Student: The target is a carboxypeptidase regulatory-like domain-containing protein from Gemmatimonas.

Target sequence: MSATDSSGGSQDYFARIRGTVTRADGASTARAGIGVSCTGSDDQPFGVTADADANGRFEVDLNIPPVFRPLEGPVFACRVLTPYNGLPLVEKTVVIPVGTGTRPVTEVALVIP

Starting minibinder: SEEEAFKKFIEFIKKLAKKAGIEAEIELEKDKNGRFRLVSMFKAKSSKKAREFFLLFFLLYRMYLN

Co-folded model of the target and the binder:
């Protein structure tokens, strides 16, 4: 049992990503699918899905097991995707802070051209 | 039901991952608004393969559940 502090210990890392999905033409994005795929220093992805609400808003809580090692910060590099059926794939890359006793929030806006 | 559709999808992805040599953990959760979501981890010999499988997983999610 010789793990270092940088190995994540026994606690999860916590984060939240929230924001909006809009279409450039103004059409509804209700129930648009959102995918989040994150990687840290081990470059192994984990992911979470969400759906946009009636107003195109989404919120994703991330509870990241300590087996996933963050980047310095601590942060994770995440891809936020909206591959809504029949529309072009939209992706944004964000670096999200994480906490062990807090849940930092990162805001993202996705616009489907 | 929506829950049954998600569970069937999870089993389908797990079978596909096994054929591709990918270790998959997929859990069905509800968010604070009561909507179903999938929490997934994919492990492969290479990180590139795991990332590619995640994209496939999400595209299939779009086809079957969204």
């Amino acid at each position: 049992m010789s793990a270092t502090d940088s190995s994540g210990g026994s606690q999860d890392y916590f984060a939240r990503i929230r924001g909006t999905v809009t279409r450039a033409d103004g059409a509804s994005t209700a129930r648009a699918g959102i995918g989040v795929s994150c990687t840290g220093s081990d470059d192994q992805p984990f992911g979470v899905t969400a759906d946009a609400d009636a107003n195109g808003r989404f919120e994703v809580d991330l509870n990241i097991p300590p087996v996933f090692r963050p980047l310095e910060g601590p942060v994770f590099a995440c891809r936020v995707l909206t591959p809504y059926n029949g529309l072009p794939l939209v992706e944004k890359t964000v670096v999200i802070p994480v906490g062990t006793g807090t849940r930092p929030v990162t805001e993202v806006a996705l616009v489907i051209p | 039901s929506e829950e049954e559709a998600f569970k069937k999808f999870i089993e389908f992805i797990k079978k596909l991952a096994k054929k591709a040599g990918i270790e998959a953990e997929i859990e069905l959760e509800k968010d604070k608004n009561g909507r179903f979501r999938l929490v997934s981890m994919f492990k492969a010999k290479s990180s590139k393969k795991a990332r590619e499988f995640f994209l496939l997983f999400f595209l299939l999610y779009r086809m079957y559940l969204n």

Tutor: Every structure and binding outcome here comes from prediction, and none from measurement.

Student: Suppose the binder carries F42Y. Does it become a poorer binder?

Tutor: Yes, a much poorer one, by prediction. Phe42, on the binder's second strand, only grazes target Gln44 and Pro45. With tyrosine, no reliable bound arrangement emerges, and those faint contacts don't explain why one hydroxyl costs so much. The starting design remains our reference.

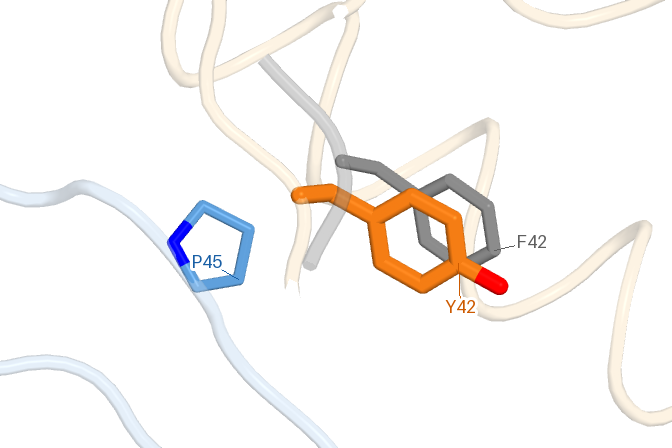
F42Y near target Pro45, with the old side chain gray, the new one orange and target residues blue. Throughout, dashed lines are the polar contacts of just the one model drawn; the text follows the consensus of the predictions, so the two can differ.

Student: Any binding benefit from R37H+F42Y?

Tutor: None, the pair is a predicted liability. Arg37, on the same strand, lies against target Val48 and hydrogen-bonds to the backbone of Asp61. The variant has no dependable placement, but neither does F42Y alone, so this says little about histidine.

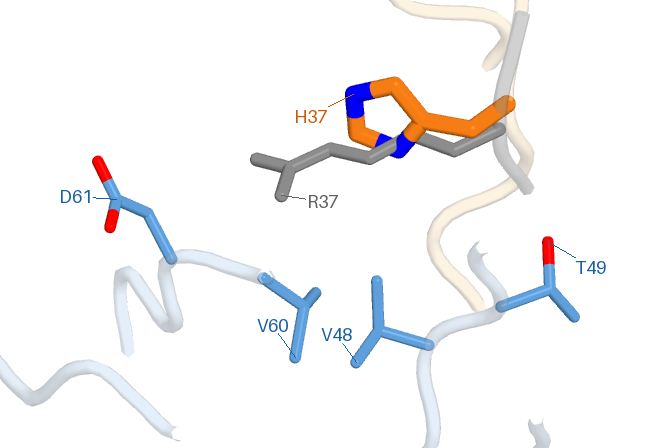
R37H with target Val48, Thr49, Val60 and Asp61.

Student: Does V39P improve recognition of the target?

Tutor: No, predicted recognition worsens sharply, and the binding position becomes uncertain. Val39 rests on target Val48, between binder residues whose backbones pair with target Thr49 and Gly47. Proline lacks an amide hydrogen and fits strands poorly, so it probably distorts that pairing.

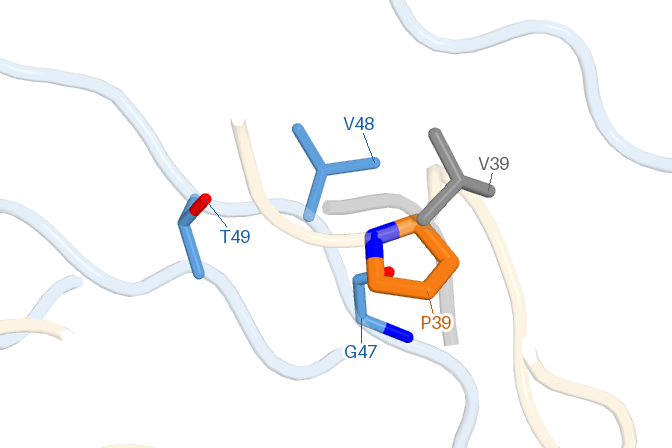
V39P laid onto the earlier design's pose, with target Gly47, Val48 and Thr49.

Student: Is the F42Y+Y61F variant going to bind worse?

Tutor: Yes, far worse in the model, with no convincing complex. Tyr61, on the binder's second helix, touches target Thr49 and hydrogen-bonds to Asp51. Phenylalanine cannot make that bond, but F42Y alone could account for the drop.

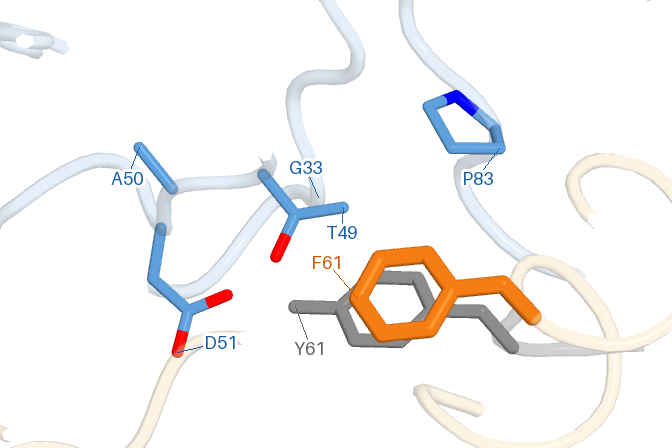
Y61F with target Gly33, Thr49, Ala50, Asp51 and Pro83.

Student: What's R51Q likely to do to binding?

Tutor: Likely enhance it, and this becomes the reference. On the second helix, Arg51 forms a salt bridge with target Asp43. Gln51 bonds to that residue's backbone instead and keeps the contact with Pro45. A shorter, neutral side chain may suit this loop better, although the binder's Ser40 and Tyr61 each lose a hydrogen bond.

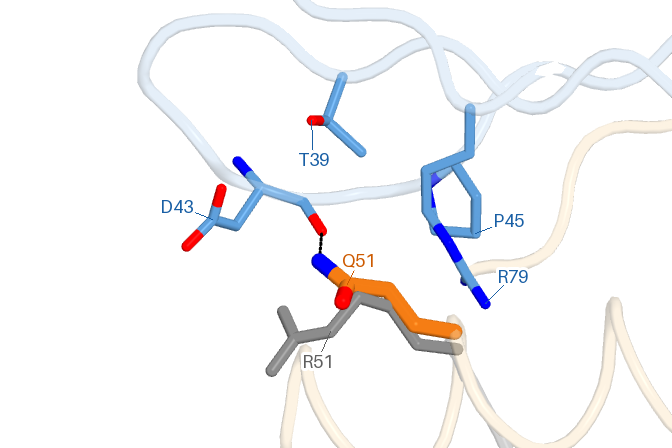
R51Q with target Thr39, Asp43, Pro45 and Arg79.

Student: Does Q51R+Y64K give the target a stronger partner than the reference?

Tutor: No, a much weaker one is predicted. The salt bridge to target Asp43 returns, while binder Phe42 loses its backbone pairing with Pro45. Position 64 has no lasting target contact with either side chain. Undoing the glutamine probably hurts, and lysine may add an indirect cost.

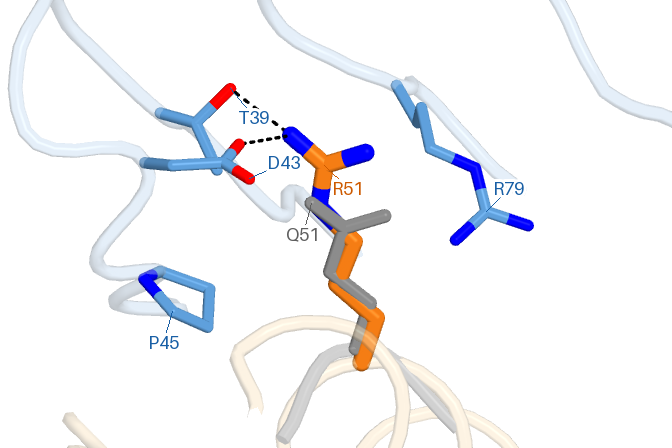
Q51R with target Thr39, Asp43, Pro45 and Arg79.

Student: Suppose M41H+F58Y is present. Is the binder poorer for it?

Tutor: Yes, considerably, in the prediction. Met41 on the strand touches target Phe46 and Phe68, whereas histidine reaches only Phe68. On the helix, Tyr58 keeps the phenylalanine's contacts, including target Leu81 and Pro83, and adds a bond to Ile34's backbone. Both changes put polar groups against greasy surfaces, so either could be responsible.

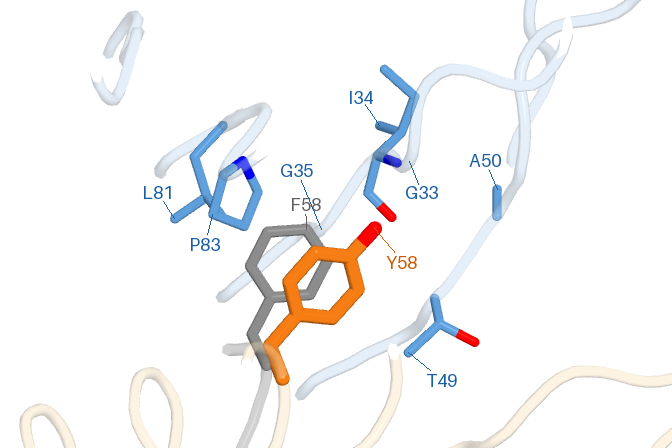
F58Y with target Gly33, Ile34, Gly35, Thr49, Ala50, Leu81 and Pro83.

Student: Is there any benefit from V39L+F42A?

Tutor: None, it's a severe predicted liability, leaving no trustworthy docking. In the reference, Val39 contacts target Phe46 and Val48, and Phe42 pairs its backbone with Pro45. Leucine favors strands less than valine, and alanine removes a ring that may support the binder's fold, but their effects can't be separated.

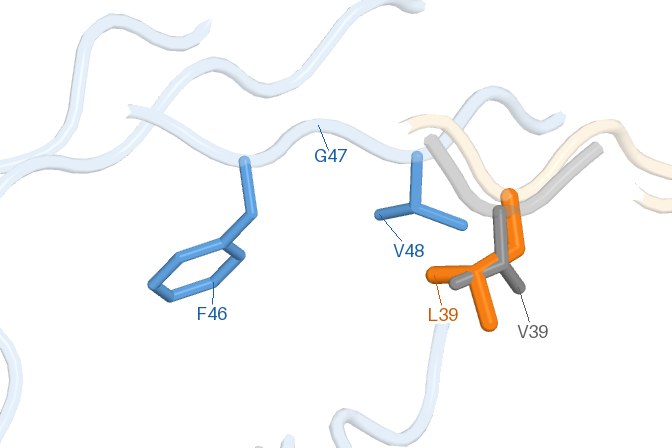
V39L with target Phe46, Gly47 and Val48.

Student: Does S40A confer improved recognition?

Tutor: Yes, modelled recognition improves, so we carry it forward. Both side chains leave the strand's backbone pairing with target Gly47 intact. Serine's hydroxyl has no steady target partner in the reference, so alanine may be easier to bury. Binder Phe54 also gains contact with target Pro45 and Phe46, though Phe42's backbone pairing lapses.

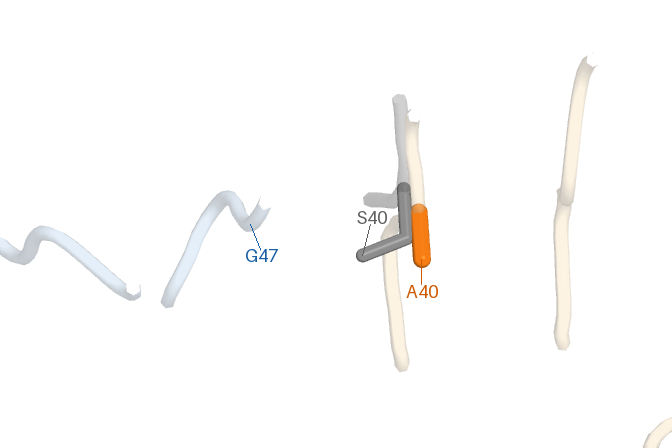
S40A beside target Gly47.

Student: Will the F54W variant bind worse?

Tutor: No, about equally, by prediction, and the reference stays. From the helix, Phe54 covers target Ser37, Pro45, Phe46 and Gly47. Tryptophan drops Phe46 but extends to Gly35, Val36 and Leu81. Binder Ser47 and Gln51 each lose a hydrogen bond, perhaps offsetting the wider coverage.

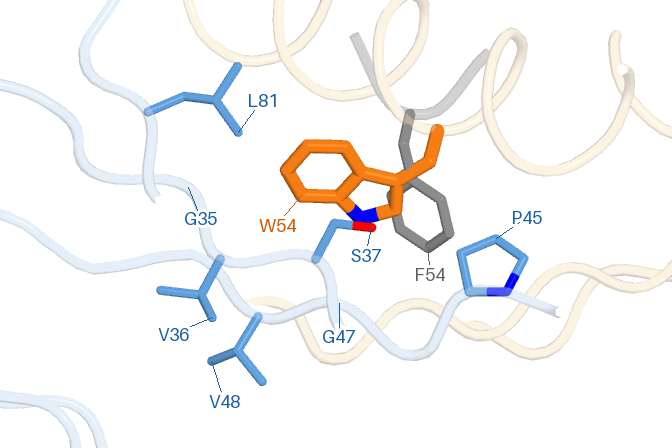
F54W with target Gly35, Val36, Ser37, Pro45, Gly47, Val48 and Leu81.

Student: What should I expect from R35I?

Tutor: Much weaker predicted binding. Arg35, on the second strand, sits near target Arg31, and isoleucine removes that apparent repulsion. But it finds no stable contact, and binder Val39 and Leu55 lose touch with target Phe46 and Leu89. Arginine may suit the nearby target aspartates, though the contacts don't establish that.

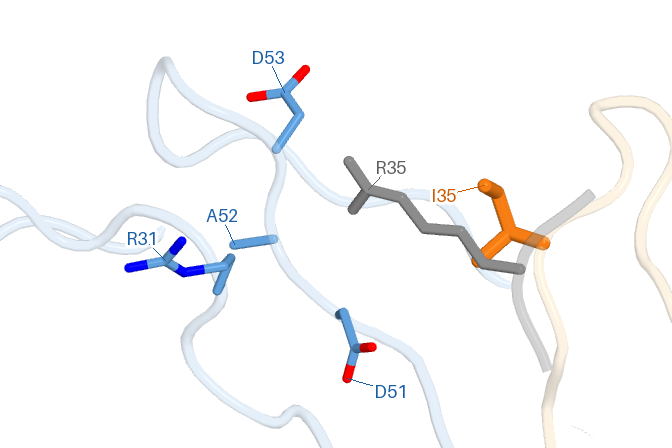
R35I with target Arg31, Asp51, Ala52 and Asp53.

Student: Does V39Y+F54W make a stronger partner?

Tutor: Yes, a stronger one is predicted, and it becomes the reference. Tyr39 keeps target Val48, trades Phe46 for Leu62 and hydrogen-bonds to the backbone of Asn63. Trp54 retains the phenylalanine's contacts and adds Gly35, Val36 and Val48. Since F54W alone is neutral, the tyrosine's longer reach probably matters, possibly in concert with tryptophan.

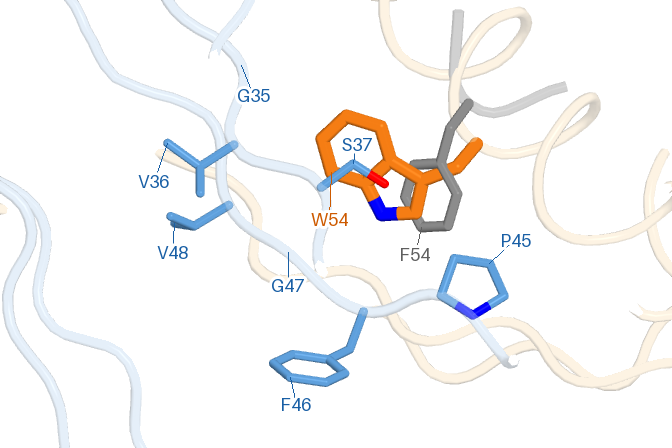
F54W with target Gly35, Val36, Ser37, Pro45, Phe46, Gly47 and Val48.

Student: Suppose we add L55E+R62K. Does binding suffer?

Tutor: No, it's modelled as about as good as before, so neither is kept. On the helix, Leu55 only brushes the target. Glutamate forms a salt bridge with target Arg79 but also approaches Glu91, so attraction and repulsion may cancel. Lys62 rests on target Pro83 just as arginine does.

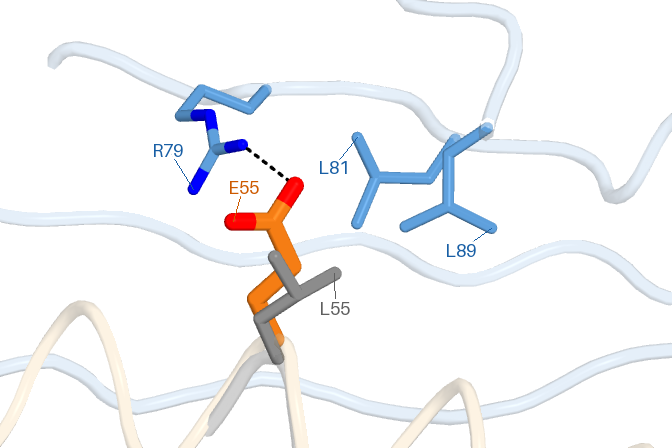
L55E with target Arg79, Leu81 and Leu89.

Student: Any benefit from Y39V+N66H?

Tutor: None, it's a computed liability. Valine regains target Phe46 but gives up Leu62 and the bond to Asn63. At the binder's tail, His66 keeps asparagine's bond to target Asp51 and adds one to Arg31's backbone. Losing the tyrosine is the likelier cause, though it isn't isolated here.

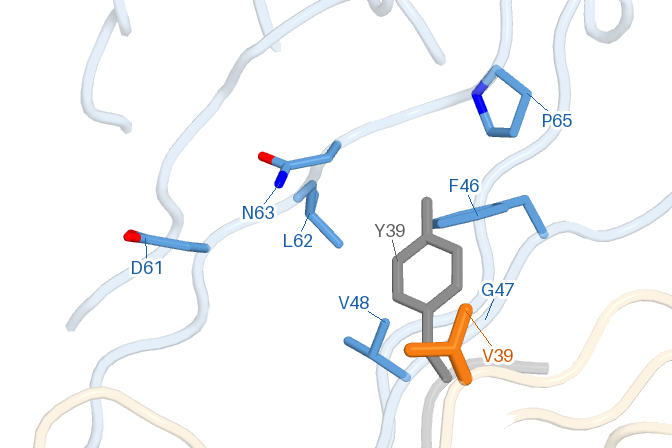
Y39V with target Phe46, Gly47, Val48, Asp61, Leu62, Asn63 and Pro65.

Student: Does Y61R improve recognition?

Tutor: No, predicted recognition is essentially unaffected, and tyrosine stays. Arginine keeps the contact with target Thr49, adding a hydrogen bond there and a salt bridge to Asp51. However, binder Asn66 loses its own bond to Asp51, so one partner may simply replace another.

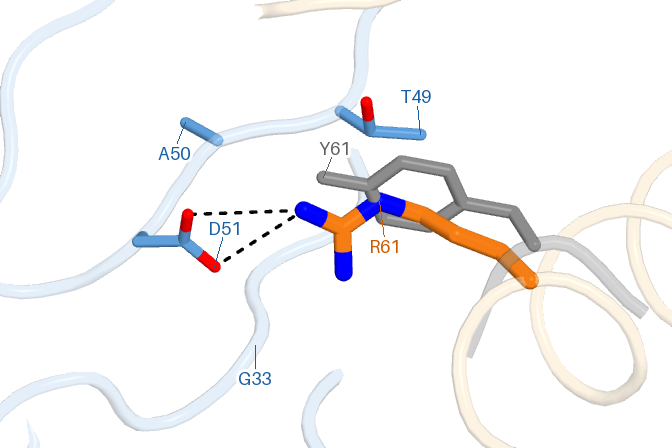
Y61R with target Gly33, Thr49, Ala50 and Asp51.

Student: Is L55T going to bind worse?

Tutor: No, about equally in the model, and the reference holds. Threonine replaces leucine's glancing contacts with a hydrogen bond to target Arg79, while packing elsewhere is gained and lost. As with glutamate, a polar link here brings no clear advantage.

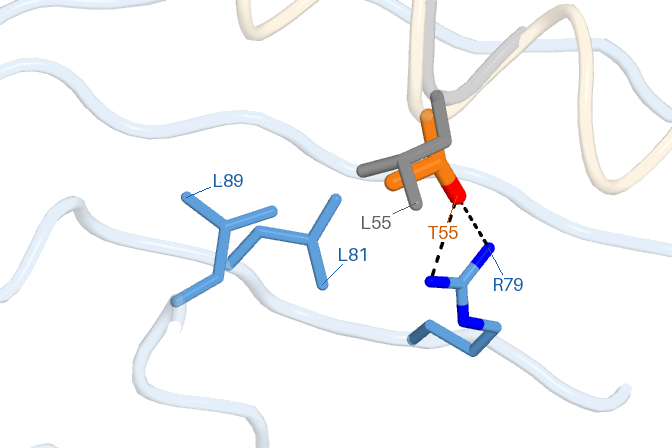
L55T with target Arg79, Leu81 and Leu89.

Student: What's K43H+A44L likely to do?

Tutor: Likely diminish binding greatly. At the strand's end, His43 keeps lysine's contact with target Gln44 and adds Phe68. In the following loop, Leu44 keeps alanine's backbone bond to Gln44. Binder Arg37 loses contact with target Ala50, but that hardly explains so large a fall.

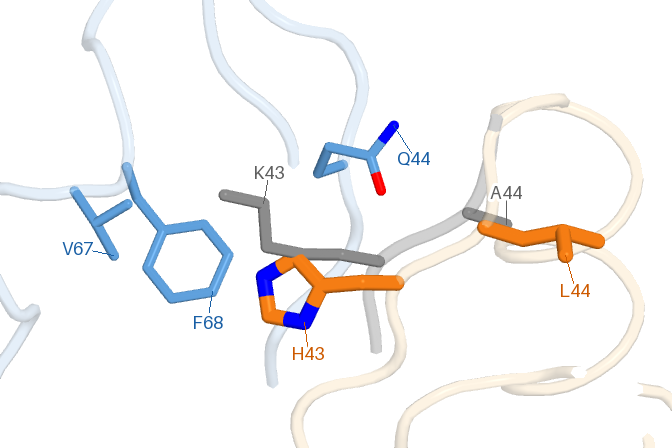
K43H+A44L with target Gln44, Val67 and Phe68.

Student: Does R37H+W54F offer a stronger partner than the reference?

Tutor: No, an equivalent one by prediction, so it isn't adopted. His37 bonds to target Thr49's backbone instead of Glu59's, and Phe54 covers less than tryptophan. The binder shifts, with Tyr39 bonding to target Asp61 rather than Asn63 and Ser47 gaining bonds to Asp43. That rearrangement may compensate for the lost packing.

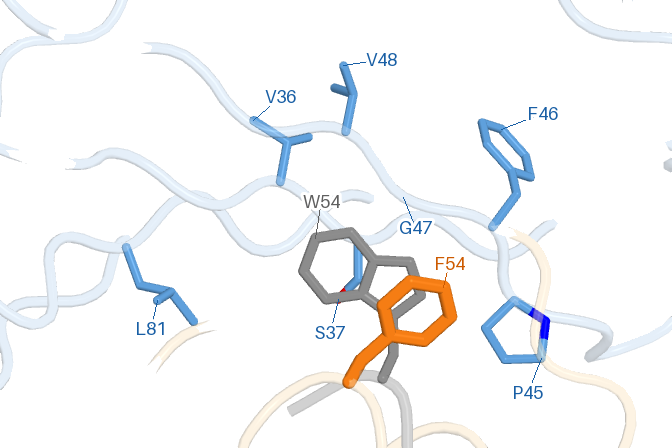
W54F with target Val36, Ser37, Pro45, Phe46, Gly47, Val48 and Leu81.

Student: Suppose Y61W+N66H is present. Is this a poorer binder?

Tutor: No, a better one is predicted, and both changes are kept. Trp61 holds on to target Thr49 and extends to Gly33. His66 preserves the bond to Asp51, adds one to Arg31's backbone and lies against Ala32 and Gly33. Those small residues probably leave room for both rings, but neither change appears alone, so the credit is shared.

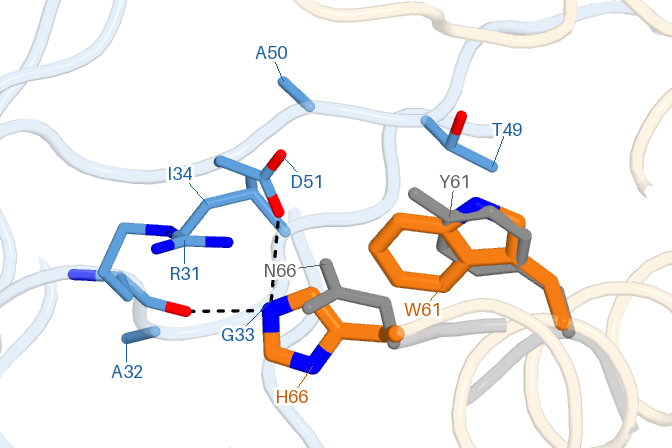
Y61W+N66H with target Arg31, Ala32, Gly33, Ile34, Thr49, Ala50 and Asp51.

Student: Which design is best overall?

Tutor: That one, with V39Y+S40A+R51Q+F54W+Y61W+N66H. Its interface is confidently modelled, and it is predicted to bind far better than the start.

Final sequence: SEEEAFKKFIEFIKKLAKKAGIEAEIELEKDKNGRFRLYAMFKAKSSKKAQEFWLLFFLLWRMYLH

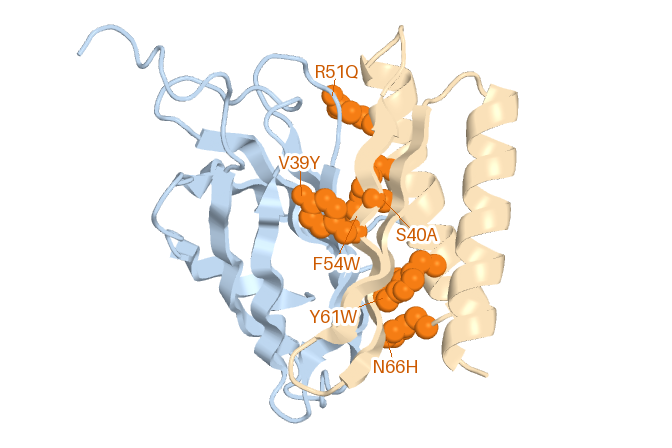
The whole final complex, target pale blue and binder pale orange, with side chains that differ from the start as orange spheres.

Student: So what does this target want from a binder?

Tutor: The predictions favor a strand whose backbone, at binder positions 38, 40 and 42, pairs with target Thr49, Gly47 and Pro45. Along it, they prefer arginine at 35, tyrosine at 39 reaching toward the neighboring target strand, a small nonpolar residue at 40 and phenylalanine at 42. Met41 supplies greasy contact with target Phe46 and Phe68.

On the helix, they favor neutral glutamine at 51 and aromatic rings over the glycine-rich face of the target's sheet: phenylalanine or tryptophan at 54, phenylalanine at 58, and tryptophan at 61 together with histidine at the tail's position 66. Position 55 tolerates polar replacements.

They argue against proline at 39, tyrosine at 42 and isoleucine at 35, and against the pairs M41H+F58Y, V39L+F42A and K43H+A44L. Added salt bridges bring no predicted gain here, while the favored changes tend to keep the strand pairing and extend close packing around it.